# A nanobody interface on glycine cleavage system H protein

The target was the H protein of Salinibacter ruber, the lipoyl-bearing carrier of the glycine cleavage system.

Target sequence: MDTPDDLYYTDDHEWLRVENGTATVGITDFAQSELGDIVFVELEPEGTKLGQDDIFGTVEAVKTVSELYMPVGGTITAINTELELSPEVVNEDPYGDGWMIEIELAAPDEAEELMGADAYAEVT

Starting binder, a nanobody (VHH) of 116 residues: QLQLVESGGGLVQAGGSLRLSCTASGSRYDMGWFRQGPGKEREFVAVISRSGSITYYVDSVKGRFTISRDNAKNTLYLQMNSLKSEDTAVYYCAALRPLLYTPEYWGKGTRVTVSS

Predicted starting complex, target first:
Amino acid sequence: MDTPDDLYYTDDHEWLRVENGTATVGITDFAQSELGDIVFVELEPEGTKLGQDDIFGTVEAVKTVSELYMPVGGTITAINTELELSPEVVNEDPYGDGWMIEIELAAPDEAEELMGADAYAEVT
Amino acid sequence: QLQLVESGGGLVQAGGSLRLSCTASGSRYDMGWFRQGPGKEREFVAVISRSGSITYYVDSVKGRFTISRDNAKNTLYLQMNSLKSEDTAVYYCAALRPLLYTPEYWGKGTRVTVSS
């Protein structure tokens, strides 16, 4: 499974890419492989304020629906609208085109509590 | 380490009802009920997401059993109505790994016996 070294990871299999006071969030290669074919992604809209571990959306695969949880607190500043027409991009490119939300960080120090790639690889 | 303690099991006549409870030491988990009948393997009964908004049931209990949770009390419930003899089992509370709702932590179980 691909586990990029430059990301933070959660026990819920979300990844976080931090850039200054903002971040991008998606699900890991492990998560998409376990879920199988993703057929629907529903995301909270731009402007939504969420705390760490709050739900930011749901992902629907053929056999199951899973909730998506905030790795860190923040305000959603963008959503990946491509996922409305092409949710399979999450399967194909989970760390790139399969990104889900972009957030303005509420408390940047929260990311330091998350797992790095080595720690995440040990729990998958 | 998560602690899970079930209660509410007992002896009940067919057609009757029971409510199982499971107290957890935390509320960050998707949760589930599983059961193991005499001479059988442990089987899935119901799951509920962390928020409570997503639920799934094994077909044999749909319409009769309701899973719910009270996150303020860190408590999971299983309301079992219209009980049948085949519902006789030890019922286990489980905390689930994300995504596919696979058990990570188990309670010790509570026994339910449904008599004719």

The site comprised the target strand from T64 to Y69, a helical patch (F30, A31, E34, L35), strand residues including H13 and I27, and acidic loop residues D11, D12 and D53. Numbering is sequential along each chain and follows no antibody scheme. All structures and binding effects described here were predicted, and none was measured experimentally.

Each candidate was made from, and compared with, the best design so far, called the template.

## The CDR1 and CDR2 edge

The first candidate carried R50L in the binder's CDR2, where arginine had formed a salt bridge with target D12 and rested against Y69. With this replacement, the binder was predicted to rank above the starting design, and it became the template. L50 stayed against Y69 and added a backbone hydrogen bond to it. Elsewhere, binder R28 reached target D53, binder D30 hydrogen-bonded to Y69 and binder I54 met S66, while binder L99 left H13 and A31. The salt bridge was apparently dispensable, and the gain may have come from this wider resettling.

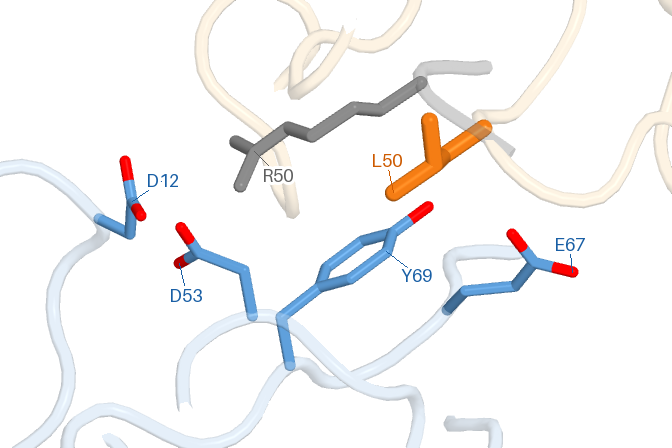
R50L near target D12, D53, E67 and Y69, with the old side chain gray, the new one orange and target residues blue. These views use one predicted model apiece and draw its polar contacts as dashes; a bond that most other predictions lack is treated as absent in the text.

The next candidate combined R28K in CDR1 with L50G. R28 had lain against target D53 in a salt bridge, and L50 had engaged Y69. For this binder, the pair helped predicted binding, and both replacements entered the template. K28 kept the D53 contacts, G50 made a backbone hydrogen bond to target E67, and binder D30 lost its bond to Y69. Glycine's flexibility may have let the loop approach E67, though neither replacement was tested alone.

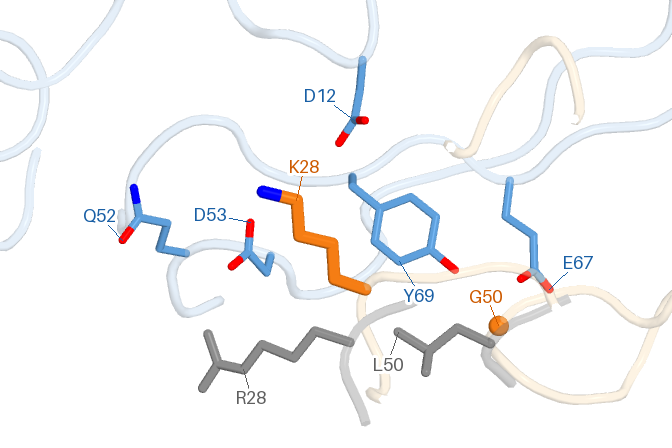
R28K and L50G with target D12, Q52, D53, E67 and Y69.

## CDR2 and the target strand

I54A and Y56N were tried together. Binder I54 had covered target V65, S66 and E67, while Y56 had touched T64 and hydrogen-bonded to the V65 backbone. The combination was computed to be highly unfavorable for binding and was dropped. No reliable pose emerged. Shortening both side chains probably removed packing along the strand, but their shares of the loss could not be separated.

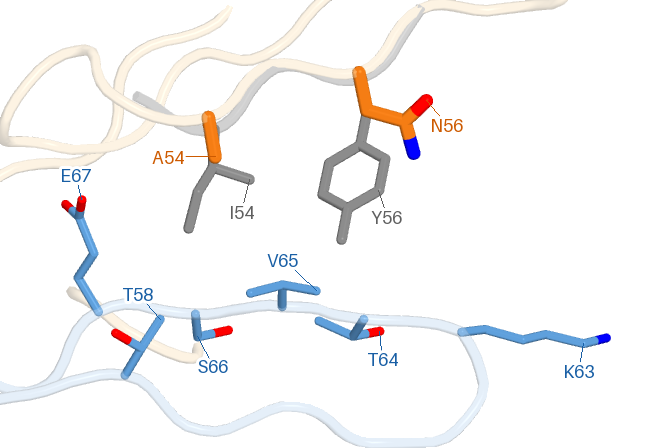
I54A and Y56N laid onto the template's pose, beside target T58 and K63 through E67.

Another candidate paired G50Y with R97K in CDR3. G50 had supplied a backbone hydrogen bond to target E67, and R97 had contacted D11 and formed a salt bridge with D12. Predicted affinity fell sharply, so the template stayed. The binder could not be placed with confidence. Tyrosine may have strained the loop, or lysine may have lacked arginine's reach despite keeping its charge.

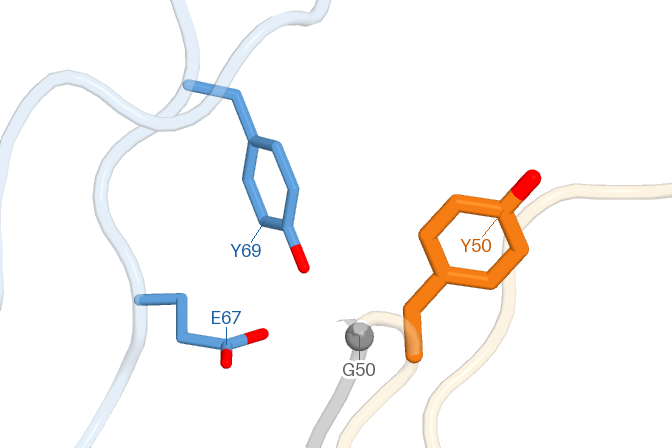
G50Y beside target E67 and Y69.

I54Y put an aromatic ring where isoleucine had lain across target V65, S66 and E67. This variant was expected to bind far less tightly than the template and was set aside. Its contacts were left uncertain, but a long, flat ring plausibly fitted badly in a space occupied by a compact, branched side chain.

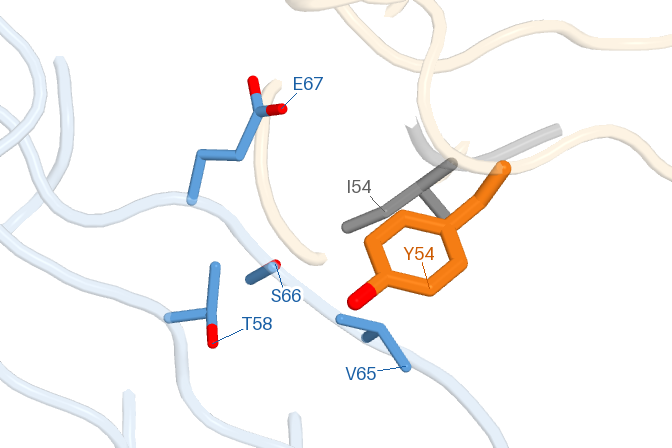
I54Y with target T58, V65, S66 and E67.

Y56M replaced the binder tyrosine that had touched target T64 and bonded to the V65 backbone. With methionine, the binder was predicted to rank alongside the template, which was retained. M56 only grazed K63, T64 and V65, while binder D30 regained its hydrogen bond to target Y69 and binder Y101 met S66. Either the tyrosine contributed little, or these new contacts made up for it.

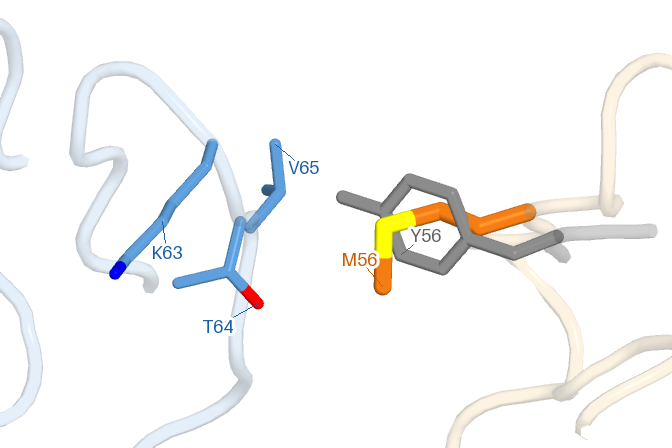
Y56M near target K63, T64 and V65.

G50F placed a phenyl ring at the position whose backbone had bonded to target E67. For this binder, the replacement hindered modelled binding, and glycine was kept. F50 leaned on target Y69, but the E67 bond was gone. Packing against Y69 seemed a poor trade for the backbone arrangement that glycine allowed.

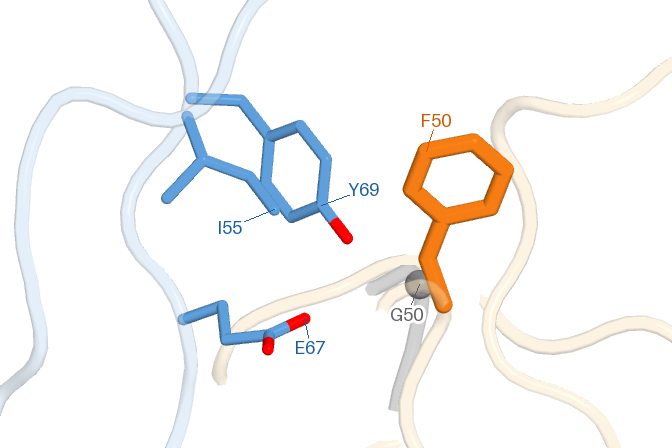
G50F with target I55, E67 and Y69.

## The helical patch and the surroundings of target E67

L100I altered the CDR3 leucine that had nestled among target H13, F30, E34 and L35. It was predicted to be strongly unfavorable for binding and was not adopted. No dependable complex was obtained. Since the two residues are equal in size and similarly hydrophobic, shape was the likely cause: isoleucine branches closer to the backbone, which could disturb either the loop or its fit to the patch.

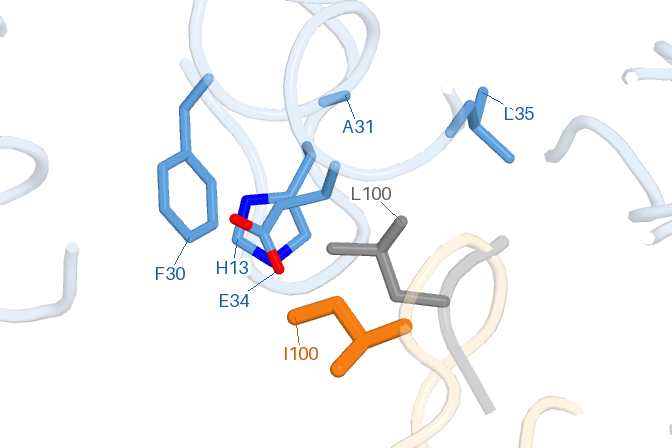
L100I among target H13, F30, A31, E34 and L35.

S49N changed a CDR2 serine that had sat against target E67 and hydrogen-bonded to it. Computed affinity dropped steeply, and the template stood. The binding geometry was unresolved. Asparagine can also donate hydrogen bonds, but its larger amide may not have fitted where a short hydroxyl met the carboxylate.

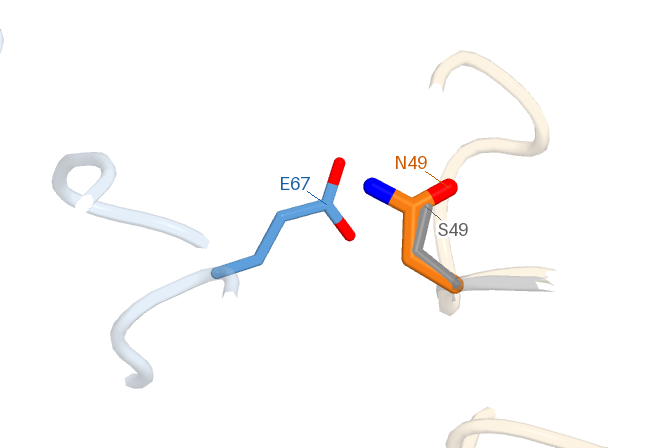
S49N laid onto the template's pose, next to target E67.

S49R was then combined with G50F, altering neighboring binder residues that had both hydrogen-bonded to target E67. The variant was predicted to bind much more weakly than the template and was discarded. It had no trustworthy pose. G50F alone had cost less, suggesting that arginine added to the damage, perhaps because its bulk outweighed any attraction to E67.

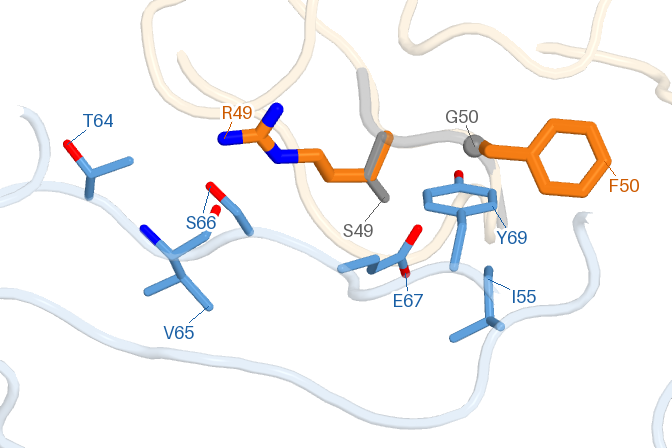
S49R and G50F laid onto the template's pose, with target I55, T64 through E67, and Y69.

I54M offered an unbranched hydrophobic chain in place of the isoleucine over target V65, S66 and E67. With it, the binder ranked far below the template in the predictions, and I54 remained. No clear placement was found. Hydrophobicity alone appeared insufficient here, and flexible methionine may have failed to reproduce isoleucine's contour.

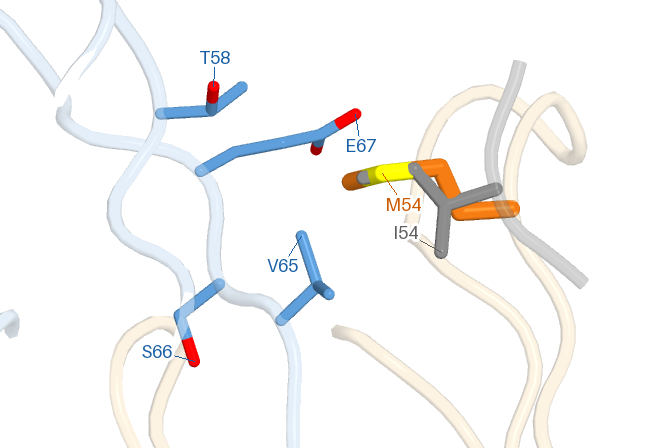
I54M beside target T58, V65, S66 and E67.

## CDR3 and CDR2 along the strand

R97N and P98M came together in CDR3. R97 had touched target D11 and paired with the charge of D12, while P98 had rested on D12 and Y69. For this binder, the pair severely hindered predicted binding and was not carried forward. New contacts could not be assigned. Losing the positive charge, losing proline's restraint on the loop, or both could have been responsible.

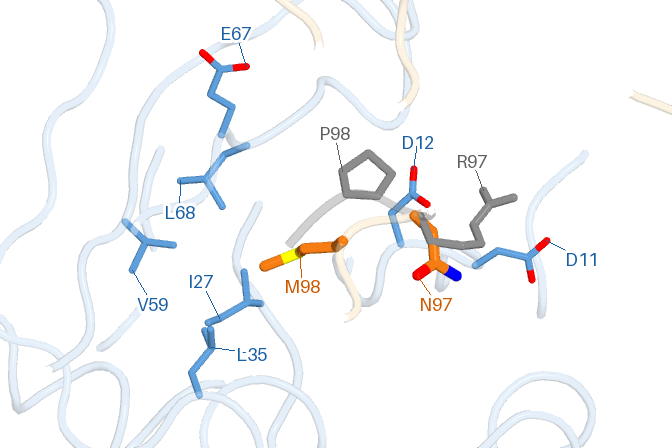
R97N and P98M laid onto the template's pose, with target D11, D12, I27, L35, V59, E67 and L68.

L99R and Y101T formed the next candidate. L99 had contacted target I27 and L35 and made a backbone hydrogen bond to S66; Y101 had touched T64 and bonded to the V65 backbone. The combination was modelled as very unfavorable for binding, leaving the template unchanged. The pose was uncertain. Placing a charge against I27 and L35 was a plausible cause, although the shorter residue at 101 could also have mattered.

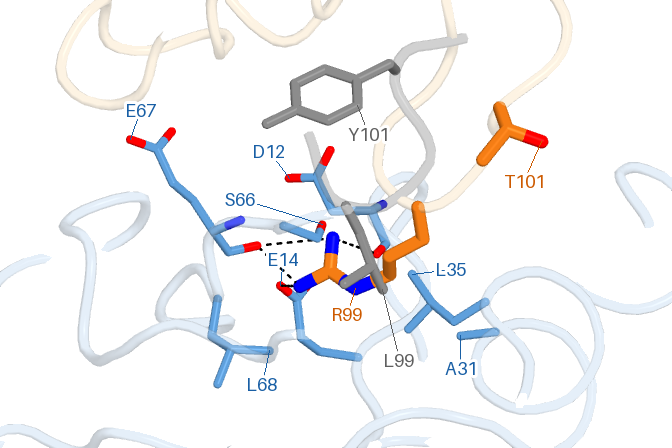
L99R and Y101T with target D12, E14, A31, L35 and S66 through L68.

S51N replaced a CDR2 serine that had hydrogen-bonded to target E67 through both backbone and side chain. Expected affinity fell a long way, and serine was kept. No convincing arrangement emerged. As at binder position 49, the larger amide may have disrupted a close-fitting set of donors around the glutamate.

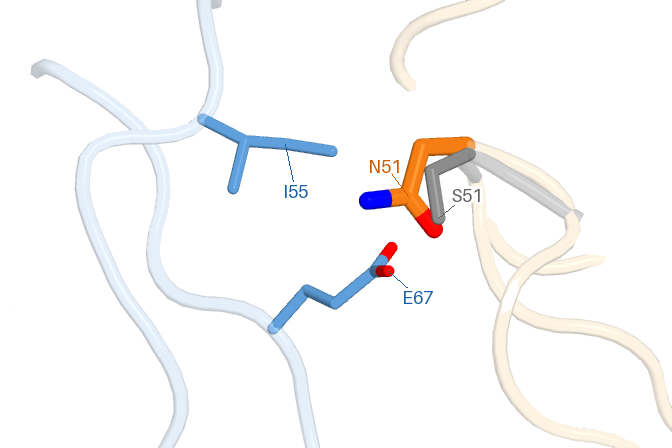
S51N laid onto the template's pose, near target I55 and E67.

I54V trimmed a carbon from the binder residue spanning target V65, S66 and E67 while preserving its branching. The variant was predicted to bind far less tightly than the template and was passed over. It yielded no reliable contacts to explain so large an effect, though valine may simply have been too short to cover the strand.

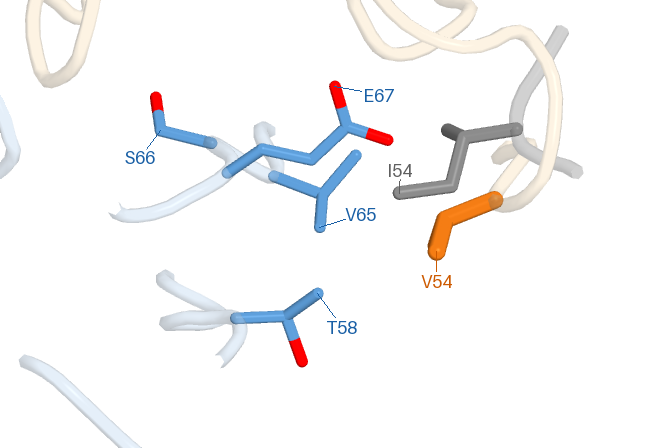
I54V near target T58, V65, S66 and E67.

Y101R exchanged the CDR3 tyrosine that had leaned on target T64 and bonded to the V65 backbone. With arginine, the binder was predicted to rank above the template and took its place. R101 preserved the bond to the V65 backbone and hydrogen-bonded to T64. Binder K28 gained contact with target Y69 and binder L100 with A31, while binder I54 lost S66. A long, flexible hydrogen-bond donor probably suited this polar stretch, and its charge may have complemented the acidic target.

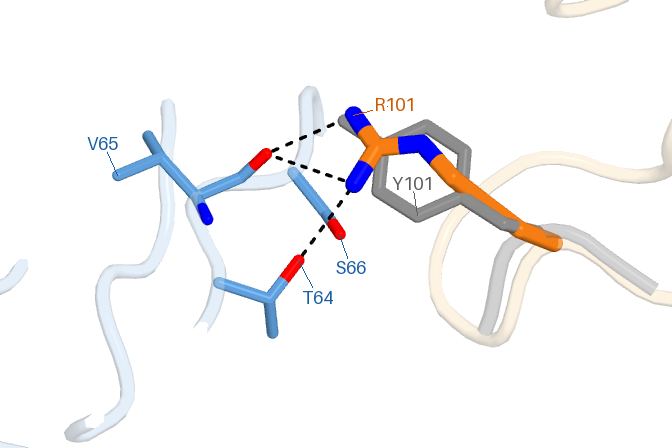
Y101R beside target T64, V65 and S66.

## The target's E67 and D53 carboxylates

S49F substituted a phenyl ring for the binder hydroxyl that had bonded to target E67. For this binder, the replacement greatly hindered computed binding, and the template was kept. F49 lay against V65 and E67 without the hydrogen bond. Binder S53 also lost its bond to E67, I54 lost contact with E67, and Y56 came away from target T64. The ring appeared to displace its neighbors from the strand.

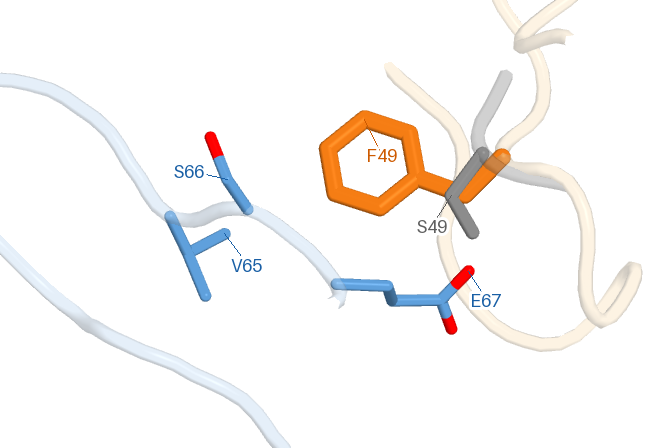
S49F with target V65, S66 and E67.

K28T removed the CDR1 lysine that had formed salt bridges with target D12 and D53 and lain against D53 and Y69. It was predicted to be roughly neutral for binding, so lysine stayed. T28 made no lasting contact, but neighboring binder Y29 hydrogen-bonded to D53 and settled against D53 and Y69. Binder R97 lost contact with target D11, and L100 with A31. Y29 may have compensated for the missing lysine.

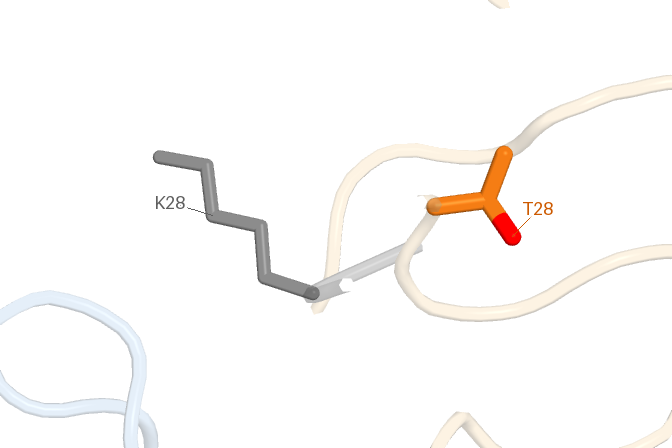
K28T, with the old binder laid onto the new pose and no target residue near enough to draw.

## The resulting complex

The best design was the Y101R candidate, which differed from the start by R28K, R50G and Y101R. It was predicted to bind far better than the starting nanobody, and its interface was modelled with confidence.

Final sequence: QLQLVESGGGLVQAGGSLRLSCTASGSKYDMGWFRQGPGKEREFVAVISGSGSITYYVDSVKGRFTISRDNAKNTLYLQMNSLKSEDTAVYYCAALRPLLRTPEYWGKGTRVTVSS

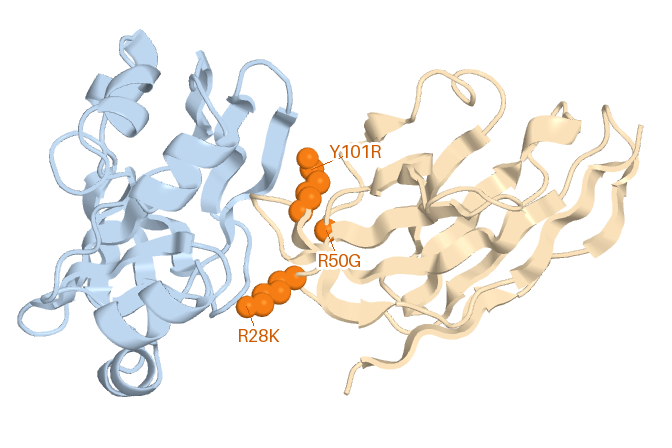
The whole final complex, with the target pale blue, the binder pale orange and side chains that differ from the start as orange spheres.

## What this target wants from a binder

The predictions favored small hydrogen-bond donors around target E67, supplied by binder S49, G50, S51 and S53. Every larger residue tried in place of S49, G50 or S51, alone or in a pair, came with weaker predicted binding. Binder S53 was never varied, nor was D30, whose negative charge remained close to E67.

They also favored exact hydrophobic shapes: isoleucine at binder 54 over target V65 and E67, and leucine at 100 against H13 and the helical patch. Even conservative replacements were costly there. Binder R97 and P98 near target D12, and L99 against I27 and L35, appeared worth preserving, although each was changed only as part of a pair.

At binder 101, arginine was preferred to tyrosine beside target T64 and V65, while positions 28 and 56 tolerated threonine and methionine, respectively. Overall, the predictions favored keeping hydrogen bonds along the target strand and avoiding both added bulk around E67 and any reshaping of binder I54 or L100.